# Mutations in a minibinder against a *Sphingomonas* adhesin E-like protein

The target is a surface-adhesin protein E-like domain-containing protein from an unclassified *Sphingomonas*.

Target sequence: MRTILGLAAIAALSAPLPAAASDWWRVTTNDTSTAYIDIDSLKTDGPWIRAEHTLIYRSPSEQTRVKTVHARVEFNCPKRVSRYRLFRAIDLDGRELHNMTDPDDLAEHPAQKNTIGGDVLDFVCGISRERAVRVANPLTDRP

Starting binder sequence: MSIRSALWAFIANEPLDPEEAVEAAKEFLKKLKKVASEEDKEEIQEAYDHLEDGETNLSFLLNI

Backbone model:
Amino acid sequence: MRTILGLAAIAALSAPLPAAASDWWRVTTNDTSTAYIDIDSLKTDGPWIRAEHTLIYRSPSEQTRVKTVHARVEFNCPKRVSRYRLFRAIDLDGRELHNMTDPDDLAEHPAQKNTIGGDVLDFVCGISRERAVRVANPLTDRP
Amino acid sequence: MSIRSALWAFIANEPLDPEEAVEAAKEFLKKLKKVASEEDKEEIQEAYDHLEDGETNLSFLLNI
């Protein structure tokens, strides 16, 4: 049986659901998109830090209609690489357009300077957080 | 790694500077084309041509 998260009573007192405690931060932006990390999602697994990552496009393309890309990312701070466990592309109506789960090879990608990935790694690894801003919800944030 | 996995990772790591992002995307697509199936090569070339035509919002790459 596949369990769908039923959150009907979270507004009621003392809900014990860990996913209800999110802490989203706007980490970096370029001309078309903004990247966010939920620091309440951080979980260490050996040399890797796993985090929930959201990328929001300000003006979705008419061809793609992608508004949101969610990712579950793992960061290796000493190596400065990232690897991706999950991606989801979501449209303006909240409908999932594409996904990729459990990739076969978990390829490692350099988190280069002056890239979204570099700024996100620097934030997650505590190297640089000076420009990050806490936000209530990536979908409603107006950077 | 599949072509889609590489495209997703590229999007998550694109350069902050928009001109650099487009140029990096073009170079990335050239590399993907070399290892892609014949069917995928046509879609990759169409995406490359779209960038040459001035598209700067790279999210369209996710539809390849």

All structures and effects on binding described here are a model's predictions, presumably reasonable but never measured.

## Trial 1

Binder mutations S5->H, L16->F and N63->R make predicted binding much weaker. In the starting design, S5 touches target M100, L16 rests on target N114, T115 and I116, and N63 hydrogen-bonds to target Q63 and H98. The variant cannot be placed reliably, and the loss cannot be assigned to one mutation.

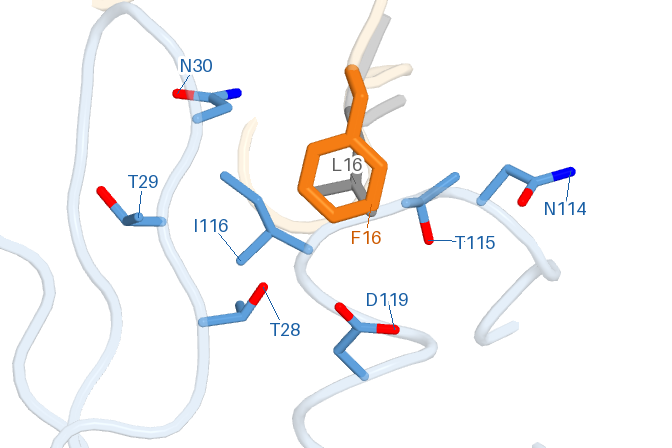
L16->F near target N114, T115 and I116, with the old side chain gray, the new one orange and target residues blue. In every panel, a dashed line is a polar contact in that particular model; only those that persist from model to model count as bonds in the text.

## Trial 2

Predicted binding is stronger with A12->L, in the binder's first helix. Alanine touches target Y84; leucine also reaches target L55 and F87 and keeps the backbone hydrogen bond to target G117. The larger nonpolar side chain probably fills space on this hydrophobic patch. The variant becomes the working design.

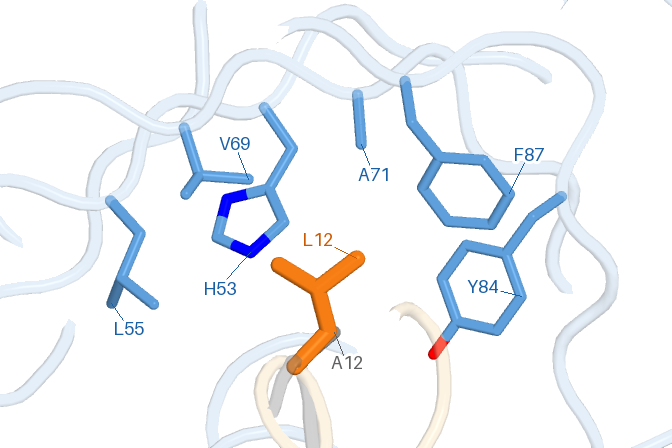
A12->L among target L55, Y84 and F87.

## Trial 3

S5->E, L12->K and E14->L together leave predicted binding far weaker, with no dependable pose. Lysine brings a charge to the position facing target L55, Y84 and F87, while leucine cannot make E14's side-chain hydrogen bond to target N30. Either could be costly, and S5->E may contribute too.

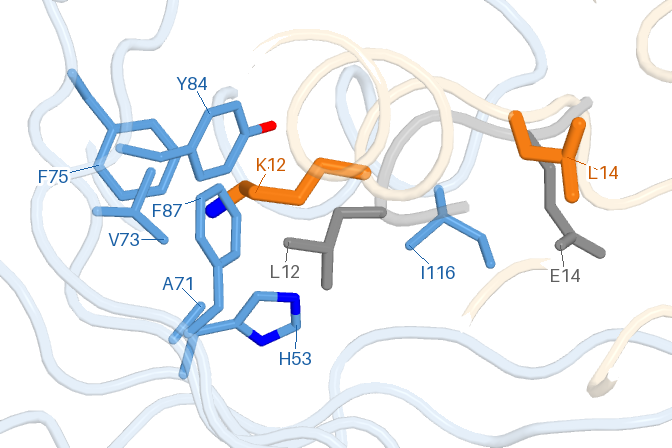
L12->K and E14->L, laid onto the earlier pose, near target Y84, F87 and I116.

## Trial 4

The combination W8->K, A9->S and L58->M strengthens predicted binding. W8 spreads over target V69, F87, R88, A89 and H98, whereas K8 lies against target Y84, F87 and M100, presumably through its hydrocarbon stem. Position 9 keeps target H109 but leaves Y84, and position 58 has no persistent contact before or after.

Target Y84 now hydrogen-bonds to binder S5 instead of N13. Binder I11 gains target F87, while L12 loses target L55. The helix may be settling differently, but no single mutation can be credited. All three join L12 in the working design.

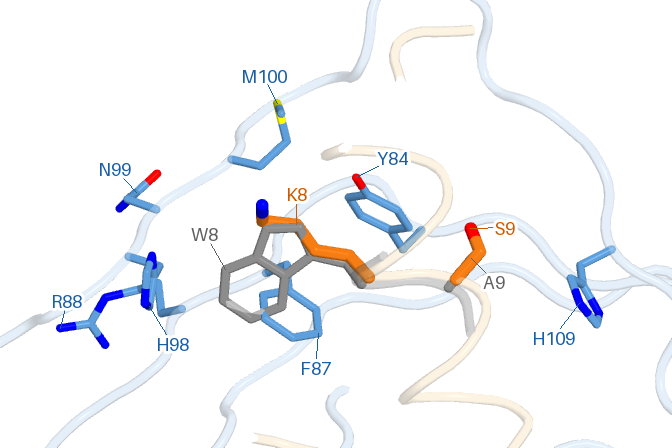
W8->K and A9->S beside target Y84, F87, M100 and H109.

## Trial 5

With M1->K, L16->N and N63->S, predicted binding is about the same. N16 gives up leucine's contact with target I116 but hydrogen-bonds to target N30 and D119, retaining the backbone bond to N114. Binder K1 loses target A107, and S63 only grazes target T64. The new polar contacts may balance these losses. The working design is unchanged.

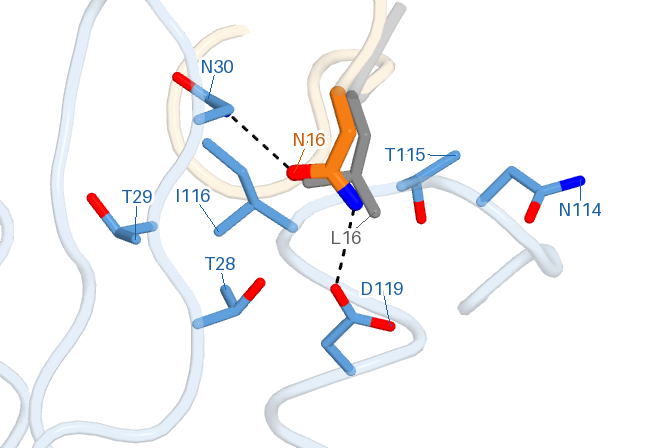
L16->N near target N30, N114 and D119.

## Trial 6

P15->H alone sharply weakens predicted binding, and the model finds no convincing complex. P15 only brushes target N30, N114 and T115, so its contacts do not explain the drop. It does sit between binder E14 and L16, whose backbones bond to target I116 and N114, and its ring may hold that loop in shape.

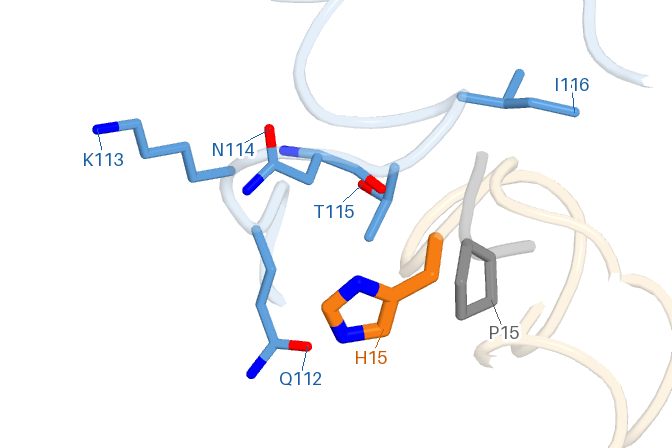
P15->H, overlaid on the earlier pose, beside target N114, T115 and I116.

## Trial 7

Predicted binding is much weaker after A6->E, N13->F and F60->V. In the working design, A6 makes no lasting contact, N13 touches target H109 and F60 touches target Q63. The variant's placement is too uncertain to show what goes wrong.

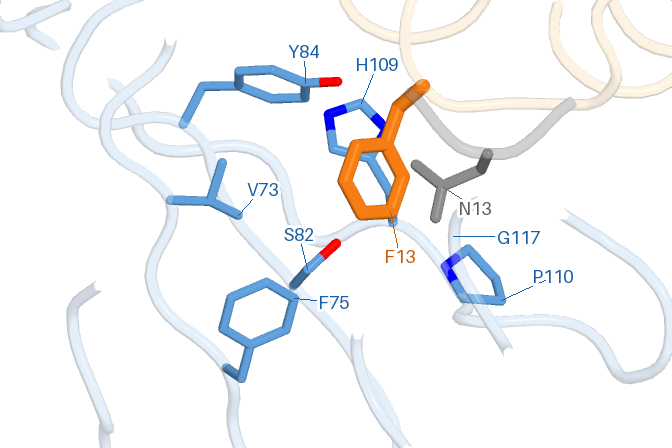
N13->F near target V73, S82, Y84 and H109.

## Trial 8

P15->N also gives far weaker predicted binding, without a trustworthy pose. Asparagine is smaller than histidine, yet fares similarly at this lightly contacting position. The common factor is the loss of proline, which supports a role in restraining the loop's backbone.

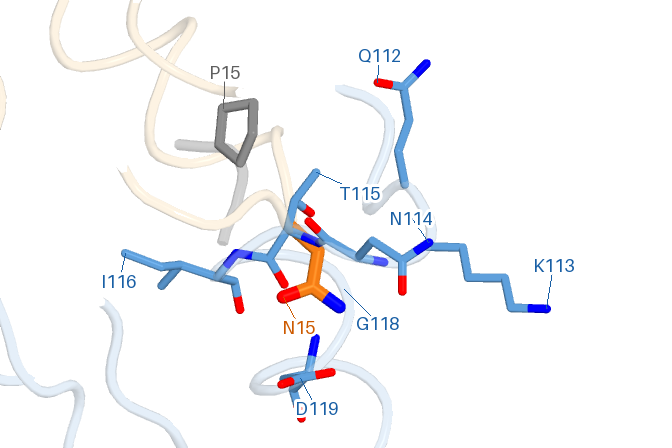
P15->N, placed on the earlier pose, near target N114, T115 and I116.

## Trial 9

A6->E, E14->A and P18->V leave predicted binding essentially level. E6 adds a hydrogen bond to target H109 but approaches the like charge of target D105. A14 loses the bond to target N30 while keeping its backbone bond to I116, and position 18 moves from target D31 to T32. Binder L16 now bonds to target N30 through its backbone, perhaps compensating. None of these mutations is kept.

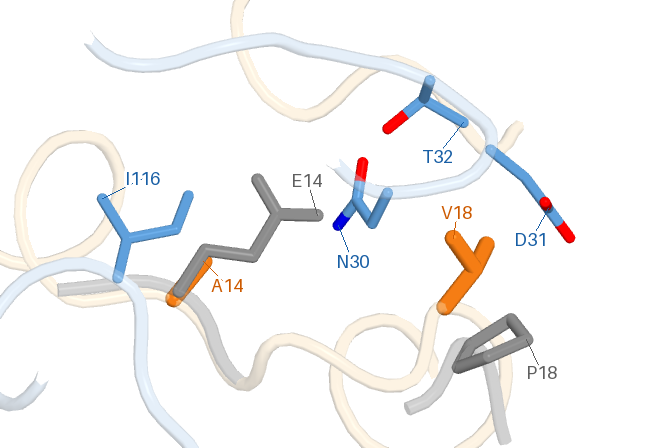
E14->A and P18->V near target N30, D31, T32 and I116.

## Trial 10

Predicted binding changes little with S9->A, N13->F and E14->A. A9 regains target Y84, and F13 extends beyond target H109 to V73, S82 and G117. Against this, position 14 loses its bond to target N30, S5 its bond to target Y84, and L12 its backbone bond to target G117. The extra packing may merely offset lost hydrogen bonds, and the working design stands.

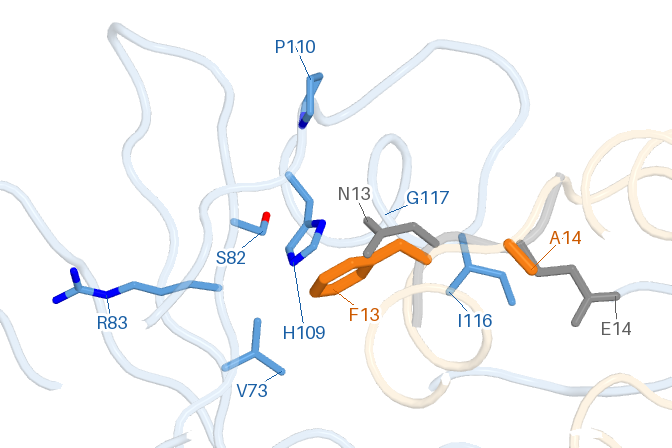
N13->F and E14->A near target V73, S82, H109 and I116.

## Trial 11

S2->N, E14->A and F60->V produce no clear change in predicted binding and are not kept. Position 2 goes from no steady contact to skimming target D105, A14 again lacks the bond to target N30, and V60 touches target Q63 as phenylalanine does. Each mutation from trial 7 has now been tolerated in another combination, so that loss probably depends on context.

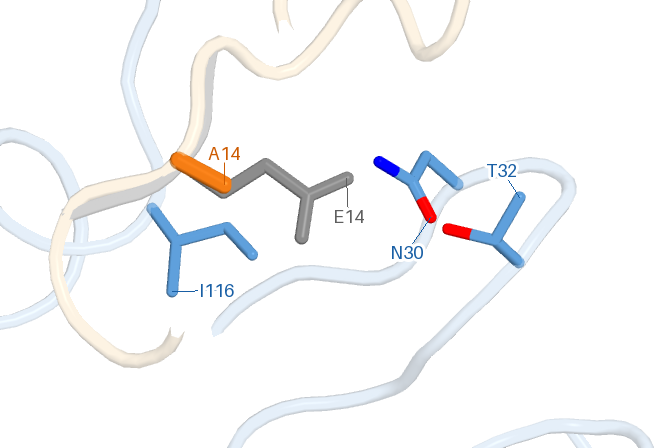
E14->A beside target N30, T32 and I116.

## Trial 12

On its own, E14->A weakens predicted binding. The backbone bond to target I116 survives, but a methyl group cannot replace the carboxylate's hydrogen bond to target N30. Contacts also shift along the first helix, where S5 trades target Y84 for D105. The N30 bond appears useful, though accompanying mutations may make up for its absence in trials 9 to 11.

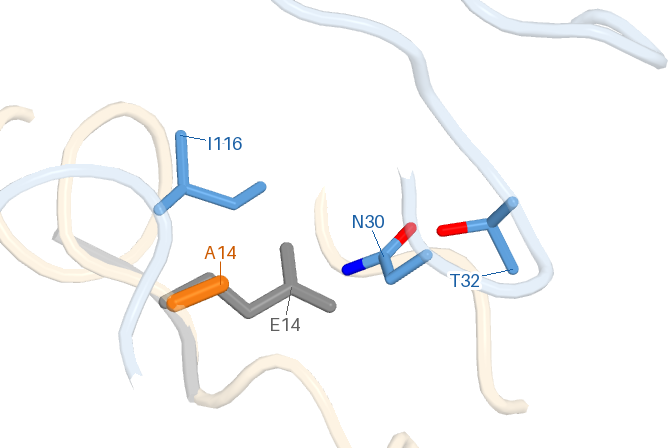
E14->A with target N30, T32 and I116.

## Trial 13

Predicted binding is far weaker for S9->T, E14->Q and S59->R, and no well-defined pose emerges. Binder S9 normally touches target H109, E14 bonds to target N30, and binder S59 sits against target Y57 and V66. Arginine may be too long for that last site, but the added branch at 9 and lost charge at 14 are also candidates.

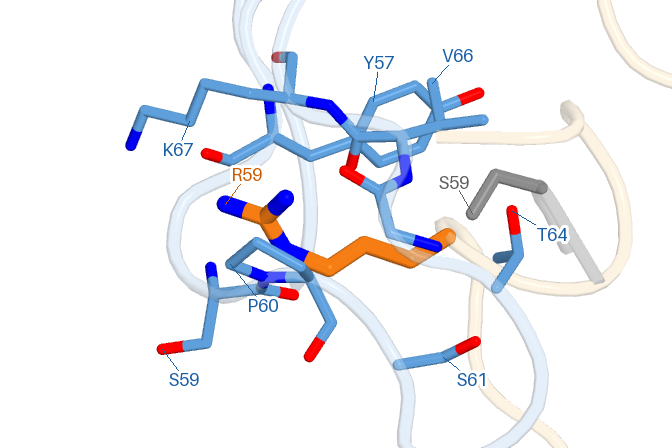
Binder S59->R, superposed on the earlier pose, near target Y57, T64 and V66.

## Trial 14

N63->L, near the end of the binder's last helix, leaves predicted binding about where it was. Leucine keeps the contact with target T64 but cannot hydrogen-bond to the backbone of target Q63. That bond seems dispensable, and the working design retains N63.

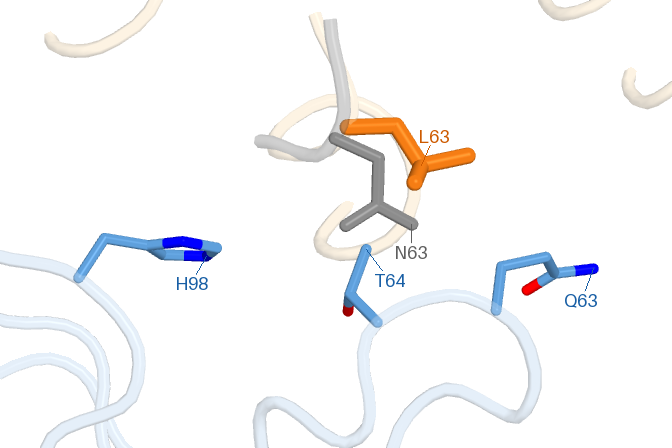
Binder N63->L near target Q63, T64 and H98.

## Trial 15

M1->H makes no appreciable difference to predicted binding. M1 touches target D105 and A107 and forms a backbone hydrogen bond to D105, whereas H1 holds no stable contact. The binder's N-terminus therefore seems to contribute little. The mutation is not adopted.

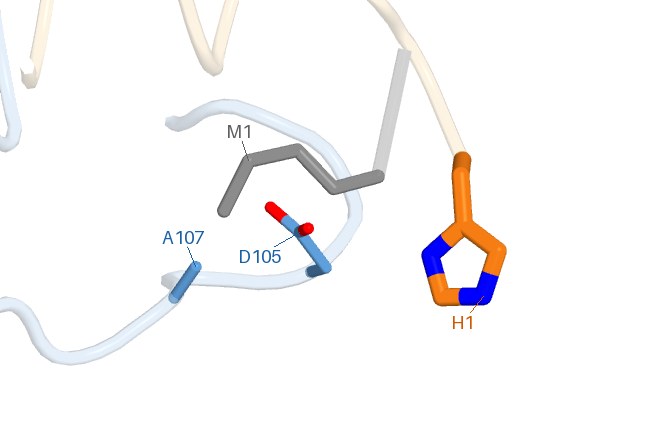
M1->H beside target D105 and A107.

## Trial 16

M1->Q, E14->D and L16->F greatly weaken predicted binding, leaving the pose unresolved. Position 1 has tolerated other replacements, so the loop mutations are the likelier cause. The shorter aspartate may not reach target N30, and a rigid ring at 16 may fit poorly against target N114, T115 and I116. L16->F also features in trial 1, but is not isolated in either.

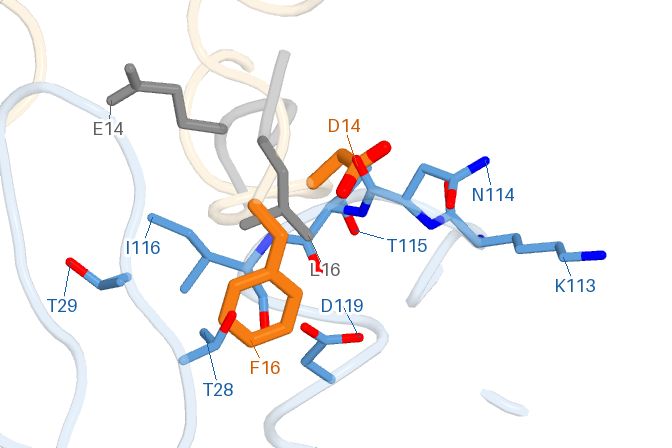
L16->F and E14->D, set onto the earlier pose, near target N114, T115, I116 and D119.

## Trial 17

Predicted binding is comparable with S5->T, L16->R and N63->I. R16 leaves target T115 and I116, keeps the backbone bond to N114 and forms a salt bridge with target D119, although nearby target R131 may repel it. T5 bonds to target D105 instead of Y84, and I63 touches target Q63 and T64 without a hydrogen bond. These exchanges bring no net gain and are not carried forward.

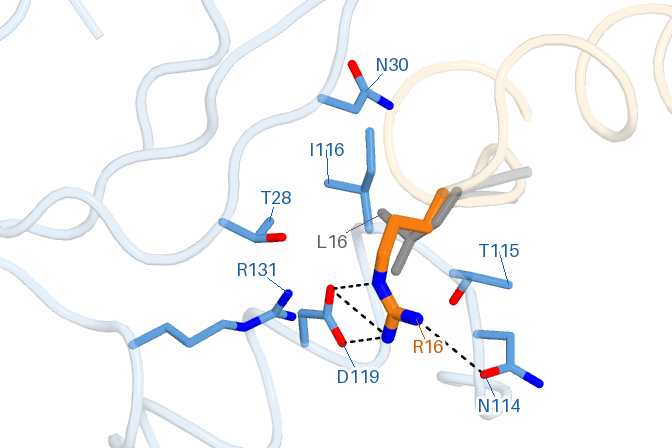
L16->R near target N114, D119 and R131.

## Final design

The best design is the working design from trial 4, carrying W8->K, A9->S, A12->L and L58->M. Its predicted binding is much stronger than the starting design's, and its interface is modelled with confidence.

Final binder sequence: MSIRSALKSFILNEPLDPEEAVEAAKEFLKKLKKVASEEDKEEIQEAYDHLEDGETNMSFLLNI

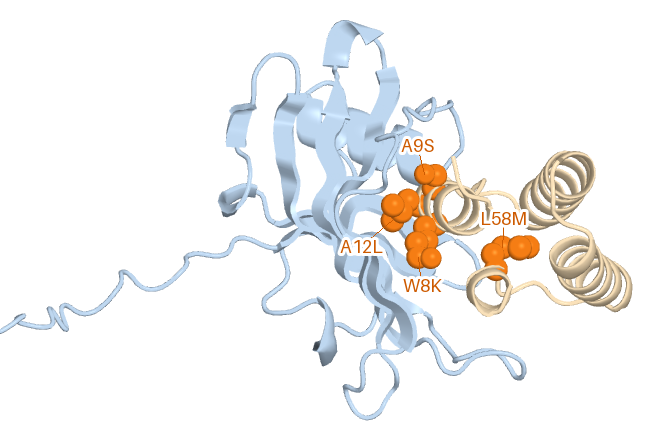
The final complex, with the target pale blue, the binder pale orange and side chains that differ from the start as orange spheres.

## What the predictions favor

The predictions favor nonpolar packing from the binder's first helix onto target Y84 and F87. Leucine at 12, which also touches target A71 in the final design, is the one isolated improvement. K8 and I11 share this patch, and position 8 need not be aromatic, at least alongside S9 and M58.

The following loop makes backbone hydrogen bonds to target N114, I116 and G117 through binder positions 16, 14 and 12. It does best with proline at 15 and glutamate at 14, which reaches target N30. Position 16 accepts leucine or, in the combinations tried, asparagine or arginine facing target D119. The last helix adds contacts around target Y57, Q63 and V66, although binder position 63, like position 1, is permissive.

The clearest changes to avoid are replacing P15 and shortening E14 to alanine on its own. Lysine at 12, phenylalanine at 16 and arginine at 59 are also suspect, but appear only in combinations with much weaker predicted binding.